Engineer: The target is YhcF, a bacterial DNA-binding transcriptional regulator of the GntR family: MADFIRIDPTSKVPPYEQIRSIVAIAAANGELPVGYRLPTVRALAGQLSVAVNTVARAYRELEQAGVVETRGRSGTFVAASGDDQRAEALAAARAYAEVISRVGLDHEEAVEILRAALRS

The starting nanobody, numbered sequentially along its chain, is: EVKLVESGGGLVQPGGSLRLSCAASGFPFHIYAMGWYRQTPGKQRDLVADIRMLGITNYGDSVKGRFTISRDNTKNTVYLQMNSLKPEDTAVYYCARRLSAKTPAVDYWGQGTQVTVSS

Backbone model:
């Protein structure tokens, strides 16, 4: 069972987004290897005591984002593209940190520069 | 907000033991790889041990066999049990949340706790 998927009923975040984000984060962090098999929509809905459509929406959004893929009757699996996206972002962040260190910029200023770039 | 709060440091004689704790909050702790790092003055922070979501552990060569990392996901806490301590283990020990389980990169650091191994 996928015990790492949990719902906080006191959160203002909708249950489908909680499911989606947990799976996306775990995959992006490399904690879920490529090919890791998720529970069926019905099994996870039962485990979490949520509507089947709540889990189905989360899985659909994960698939649309390339985090998981469906392999017919075999089920839903963590896709290579999810790991690749995080790895690419990490490599870019390391390159940025190296520049910041080389030029001696303050870390808080470096974060603000990055935030400004993300807003563009 | 992500918080990592270390405790359990102190002064201990060579051959002694200490257990470090790191209380985490502000993020879904159980799905992140966590690590302990240490730093002596003038040097980089070195990986001591890390633990992944699924329980896989990794240790630096100098502590392998003497230190044990563990986690309690119900308490959002990661531990470092340090046995057979040596003077060269003297350092500030930092709890860290790993950016990725595949690399030693860290995205959040604790404040650190001092461990001193001396007669």
């Amino acid at each position: 069972m996928a015990d790492f998927i949990r719902i906080d009923p006191t959160s203002k975040v909708p249950p489908y987004e909680q499911i989606r984000s947990i799976v996306a984060i775990a995959a992006a962090n490399g904690e879920l290897p490529v090919g890791y098999r998720l529970p069926t929509v019905r099994a996870l809905a039962g485990q979490l005591s949520v509507a089947v459509n709540t889990v189905a929406r989360a899985y659909r959004e994960l698939e649309q984002a390339g985090v998981v893929e469906t392999r017919g009757r075999s089920g839903t699996f963590v896709a290579a593209s999810g790991d690749d996206q995080r790895a690419e972002a990490l490599a870019a962040a390391r390159a940025y940190a190296e520049v910041i260190s080389r030029v001696g910029l303050d870390h808080e200023e470096a974060v603000e520069i990055l935030r400004a770039a993300l807003r563009s | 907000e992500v918080k990592l709060v270390e405790s359990g440091g102190g002064l201990v004689q060579p051959g002694g033991s200490l257990r470090l704790s790191c209380a985490a909050s502000g993020f879904p702790f159980h799905i992140y790889a966590m690590g302990w790092y240490r730093q002596t003055p003038g040097k980089q922070r070195d990986l001591v041990a890390d633990i992944r979501m699924l329980g896989i552990t990794n240790y630096g060569d100098s502590v392998k066999g003497r230190f044990t990392i563990s986690r309690d996901n119900t308490k959002n806490t990661v531990y470092l049990q340090m046995n057979s301590l040596k003077p060269e283990d003297t350092a500030v020990y930092y709890c860290a949340r790993r950016l990725s389980a595949k690399t030693p990169a860290v995205d959040y650091w604790g404040q650190g706790t001092q461990v001193t191994v001396s007669s």

Analyst: All structures and effects here come from computation, not from experiment.

Engineer: What happens in the first step, with Y32M in CDR1 and S100N in CDR3?

Analyst: Predicted binding is essentially unchanged, so the starting design remains the template. Tyr32 rests against the target's Ile25 and Asn29, whereas methionine only grazes Asn29. Asn100 trades serine's hydrogen bond to the Asn29 backbone for packing, and the binder's Ile31 loses contact with target Ile22.

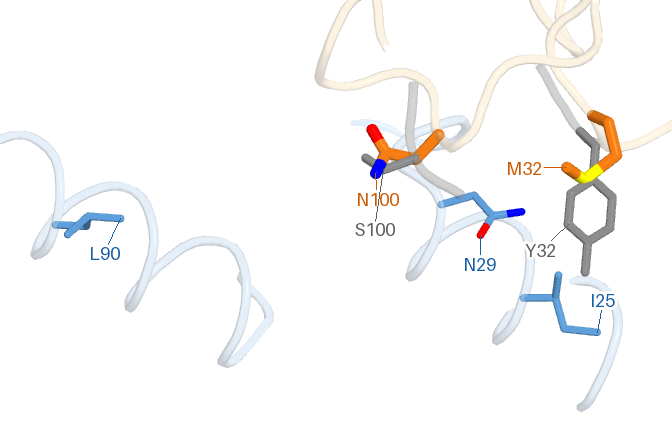
Y32M and S100N near target Ile25, Asn29 and Leu90, with old side chains gray, new ones orange and target residues blue. Here and below, any dashes link polar atoms that lie close in one sampled model; a bond that most other predictions lack is treated as absent in the text.

Engineer: And Y32H with K102N?

Analyst: The pair scores level with the template and is not kept. His32 replaces tyrosine's packing with a hydrogen bond to target Asn29. Asn102 gives up lysine's salt bridge to target Asp83 and most of its contact with Gly30. Either these changes offset each other or each matters little.

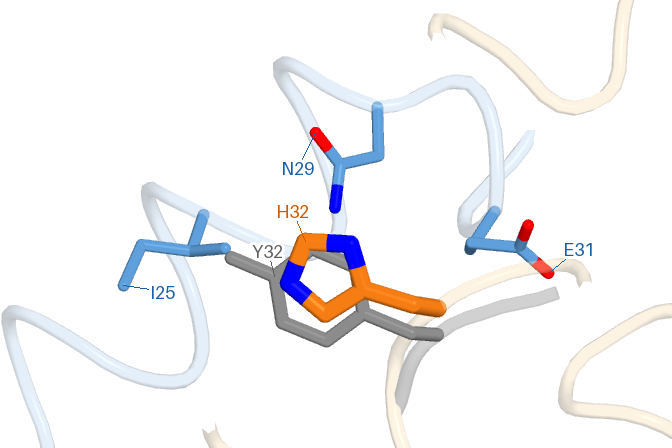
Y32H beside target Ile25, Asn29 and Glu31.

Engineer: What does T103A do in CDR3?

Analyst: It leaves predicted binding about the same, and Thr103 stays. Neither side chain has a lasting contact with the target, which probably explains the indifference.

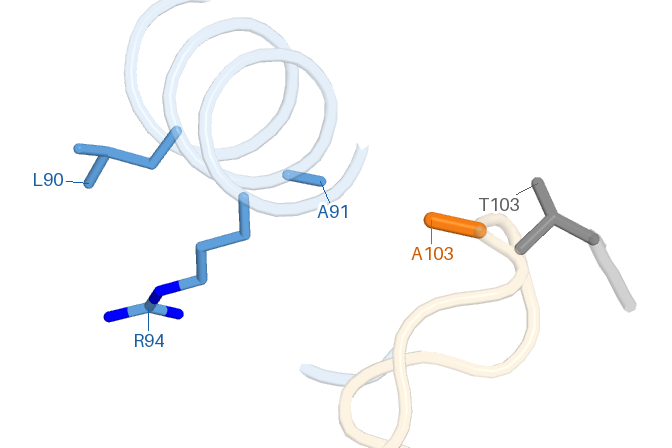
T103A with target Leu90, Ala91 and Arg94.

Engineer: How about L54F in CDR2?

Analyst: Predicted binding is improved, and this becomes the template. Leucine only brushes target Glu31, while phenylalanine lies against the target's loop residues Phe4, Leu32 and Tyr36. The larger, flat ring appears to reach a hydrophobic patch that leucine misses.

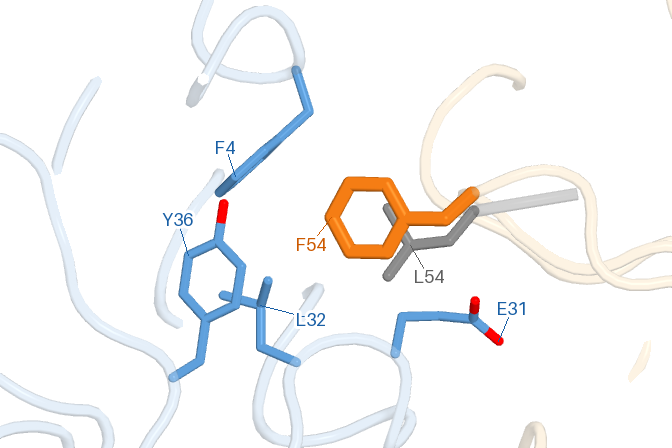
L54F among target Phe4, Glu31, Leu32 and Tyr36.

Engineer: What comes of L99Q in CDR3?

Analyst: It scores above the template and is carried forward. In this background, leucine and glutamine both make only glancing contact with target Asn29, so the contacts do not explain the gain.

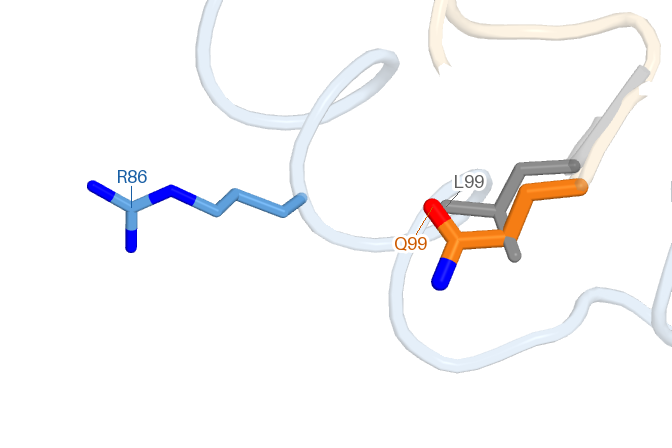
L99Q shown with target Arg86.

Engineer: And I31L together with A33K, both in CDR1?

Analyst: Predicted binding is sharply reduced, so neither is adopted. In the template, Ile31 nestles against target Phe4 and the helix residues Ile22 and Ile25, while Ala33 just reaches Glu31. The variant cannot be placed reliably on the target. Altered branching at 31 or a long, charged side chain at 33 could be responsible, and this step cannot separate them.

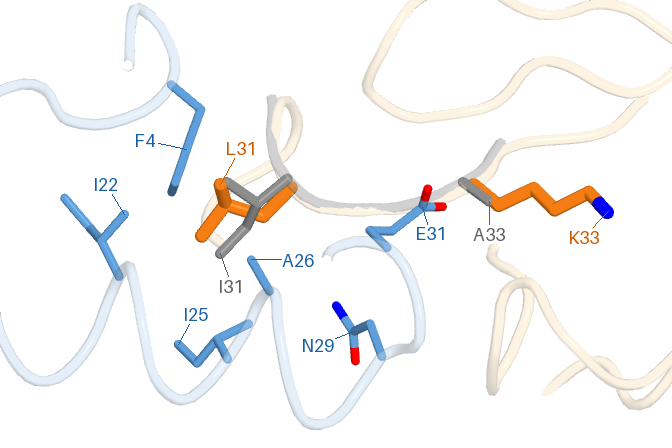
I31L and A33K with target Phe4, Ile22, Ile25 and Glu31.

Engineer: How does K102Y fare?

Analyst: It scores above the template and takes its place. Lysine contacts target Gly30 and, in this model, forms a salt bridge with Asp84. Tyrosine keeps Gly30 and adds packing against Arg86, suggesting that a broad ring serves better here than a positive charge. The binder's Ile31 also gains target Ala26, Ala101 gains Gly30, and Ser100 exchanges its hydrogen bond to Asn29 for packing.

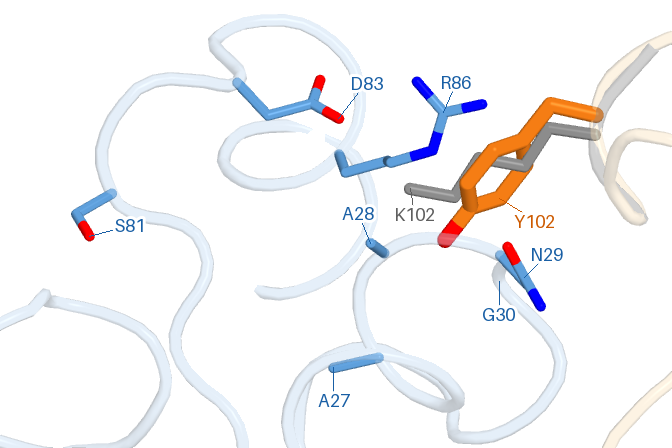
K102Y near target Gly30, Asp83 and Arg86.

Engineer: What about combining H30W in CDR1 with F54Y?

Analyst: That scores far below the template and is dropped. Like histidine, Trp30 hydrogen-bonds to the backbone of target Phe4 and lies against Phe4 and Arg6. Tyr54, however, loses Phe4 and only skims Glu31, Leu32 and Tyr36. Other binder contacts with target Ala26 and Gly30 disappear too. The added hydroxyl may suit the hydrophobic patch poorly, although tryptophan could share the blame.

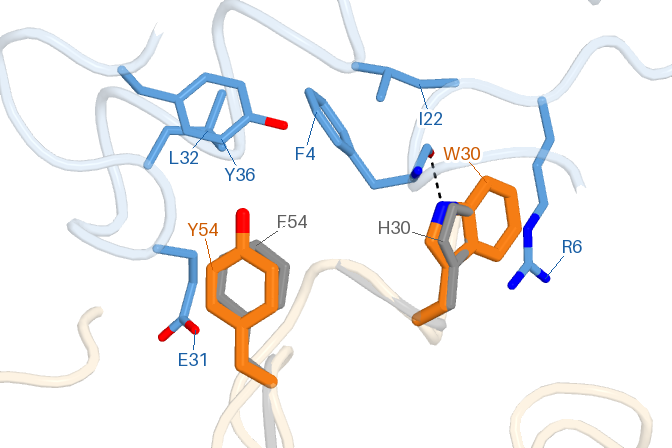
H30W and F54Y with target Phe4, Arg6, Leu32 and Tyr36, the old binder overlaid on the new pose.

Engineer: And F54L, returning to leucine?

Analyst: Predicted binding is greatly reduced, so Phe54 stays. Leucine lets go of target Phe4, Leu32 and Tyr36 and makes only faint contact with Glu31 and Pro33. The binder's Ile31 also loses Ala26, and Tyr102 loses Arg86. Because this is a single mutation, it suggests that the ring helps seat the other loops as well as its own.

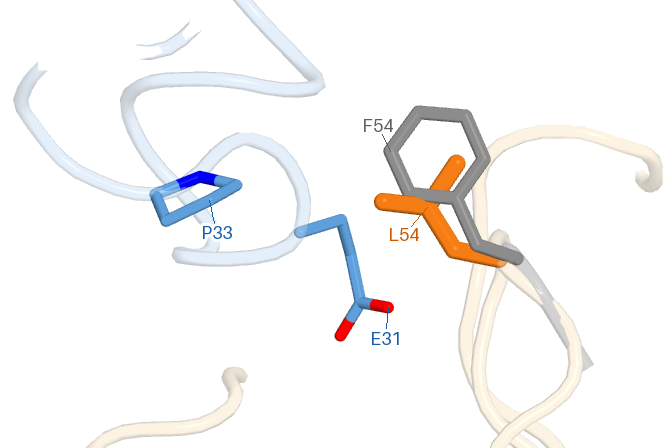
F54L beside target Glu31 and Pro33, the old binder overlaid on the new pose.

Engineer: What does R52Y do in CDR2?

Analyst: It scores far below the template, which keeps its arginine. Arg52 hydrogen-bonds to the backbone of target Gly30, lies along Glu31 and forms a salt bridge with it. With tyrosine, no dependable binding arrangement emerges. A neutral, rigid ring presumably cannot replace that combination of reach and charge.

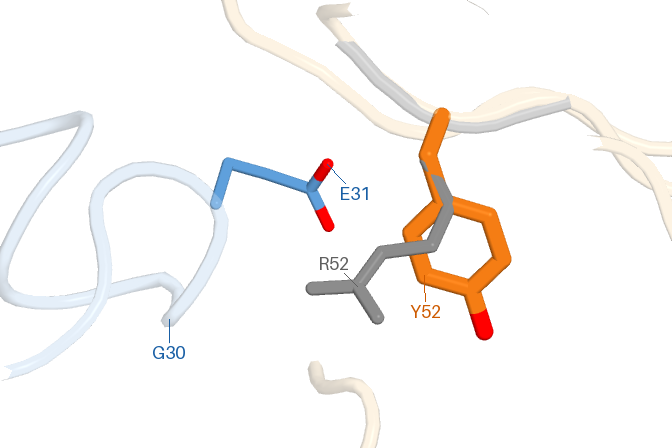
R52Y with target Gly30 and Glu31, the variant superimposed on the earlier design's pose.

Engineer: How do H30Q and I56A fare together?

Analyst: Predicted binding is improved, and both enter the template. Gln30 makes the same backbone hydrogen bond to target Phe4 as histidine, with the same packing partners, Phe4 and Arg6. Position 56 in CDR2 has no persistent target contact before or after. The contacts reveal no cause, and neither mutation can take the credit alone.

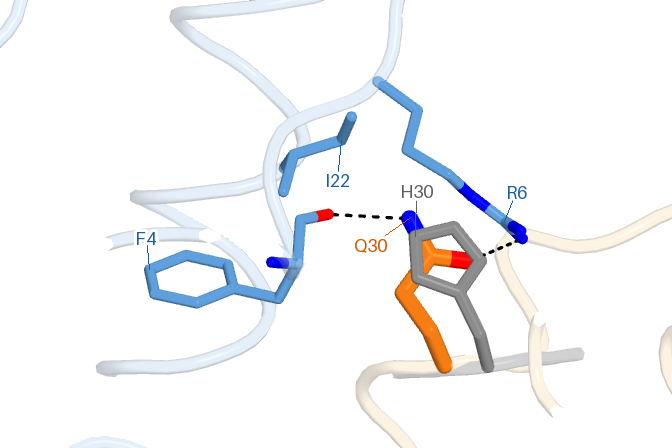
H30Q near target Phe4, Arg6 and Ile22.

Engineer: What about A33W?

Analyst: This one scores far below the template and is discarded. Alanine sits at the edge of contact with target Glu31, and the tryptophan variant yields no trustworthy model of the complex. There may be no room there for a wide, rigid ring.

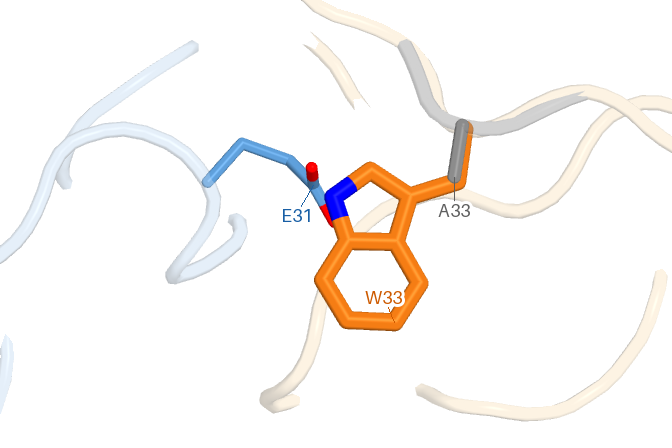
A33W with target Glu31, the variant superimposed on the earlier design's pose.

Engineer: And A33K by itself?

Analyst: Predicted binding is about unchanged, so Ala33 remains. Like alanine, lysine only grazes target Glu31, forming no salt bridge. Its flexible chain can perhaps bend away where tryptophan cannot. This points to I31L, or the combination, as the trouble in the earlier pair, though the template has changed since then.

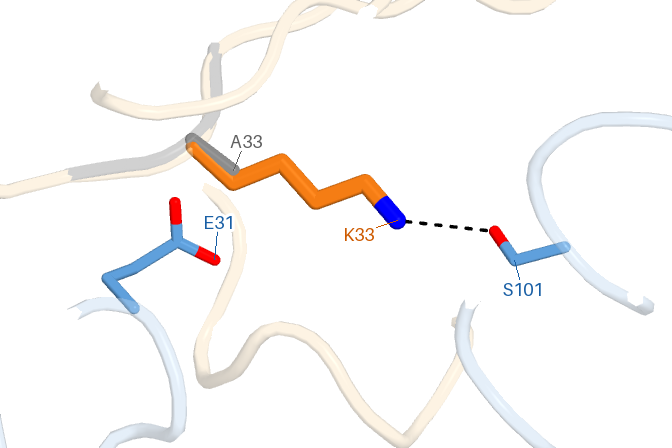
A33K with target Glu31 and Ser101, the old binder overlaid on the new pose.

Engineer: What is the effect of S100Q?

Analyst: Predicted binding is reduced, and serine is retained. Ser100 sits against target Asn29, whereas glutamine only brushes Ala28 and Asn29. The longer side chain seems to fit this end of the helix less closely than serine or the earlier asparagine.

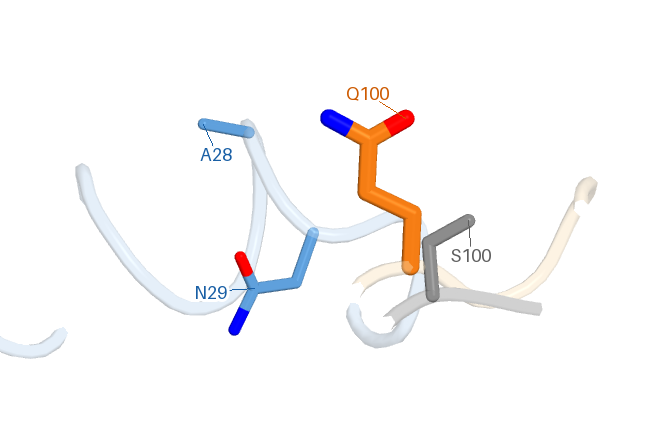
S100Q beside target Ala28 and Asn29.

Engineer: How about Q30H with Y102G?

Analyst: The pair scores below the template and is set aside. His30 preserves glutamine's contacts, but glycine loses both tyrosine's packing on target Gly30 and the hydrogen bond it makes to Asp83 in this template. The binder's framework Asn73 loses a hydrogen bond to target Arg6, while Ser100 regains one to the Asn29 backbone. Removing the ring is a plausible cause, but it is not isolated.

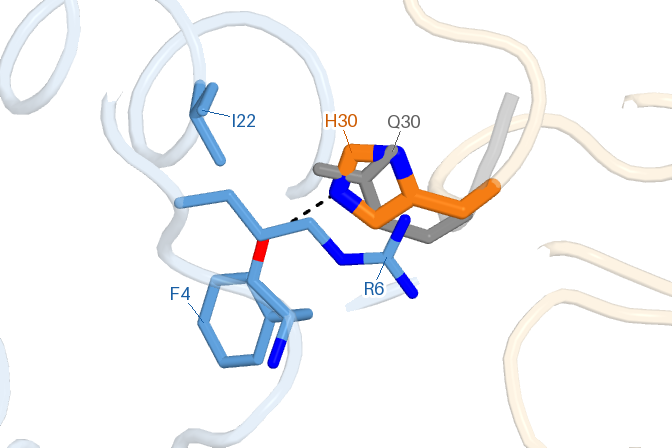
Q30H near target Phe4, Arg6 and Ile22.

Engineer: And M53I in CDR2?

Analyst: Predicted binding is reduced, so the template keeps Met53. Both residues touch target Glu31 and hydrogen-bond to it through their own backbone, but only methionine also reaches Phe4 and Ala26. Isoleucine, shorter and branched near the backbone, probably cannot span that distance.

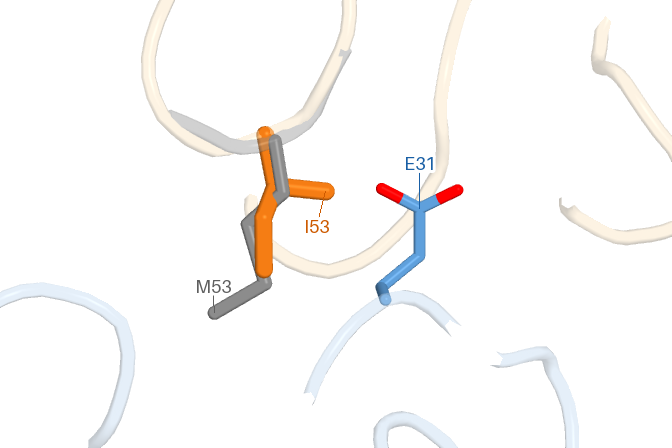
M53I beside target Glu31, the old binder overlaid on the new pose.

Engineer: Which design is best overall?

Analyst: The one carrying H30Q, L54F, I56A, L99Q and K102Y. It scores far above the start, and its interface is predicted with confidence: EVKLVESGGGLVQPGGSLRLSCAASGFPFQIYAMGWYRQTPGKQRDLVADIRMFGATNYGDSVKGRFTISRDNTKNTVYLQMNSLKPEDTAVYYCARRQSAYTPAVDYWGQGTQVTVSS

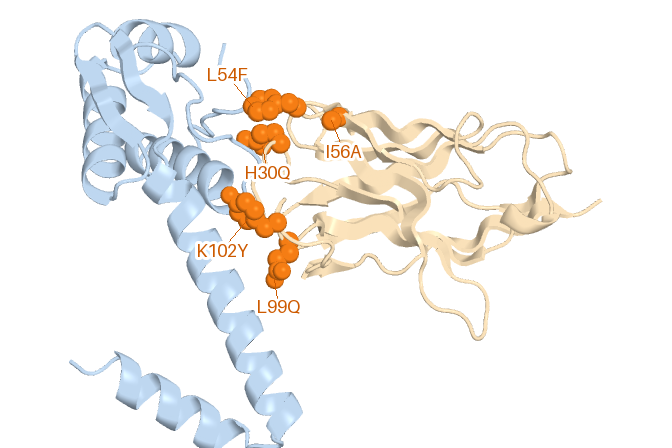
The whole final complex, with the target pale blue, the binder pale orange and side chains that differ from the start as orange spheres.

Engineer: What does this target want from a binder?

Analyst: The predictions favor hydrophobic packing around the target's Phe4. On the binder, that means phenylalanine at 54, which also covers target Leu32 and Tyr36, a long, unbranched methionine at 53, and isoleucine at 31 against the helix bearing Ile22, Ile25 and Ala26.

Around that core, they favor arginine at 52 to pair with target Glu31, and a hydrogen-bonding residue such as glutamine at 30 for the Phe4 backbone. In CDR3, a compact residue at 100 and the backbone of Ala101 meet target Asn29, while tyrosine at 102 reaches Gly30 and Asp83.

They weigh against leucine at 54, tyrosine at 52, isoleucine at 53, tryptophan at 33 and glutamine at 100. Leucine at 31, tyrosine at 54 and glycine at 102 also look unfavorable, though the evidence for each comes only from paired mutations.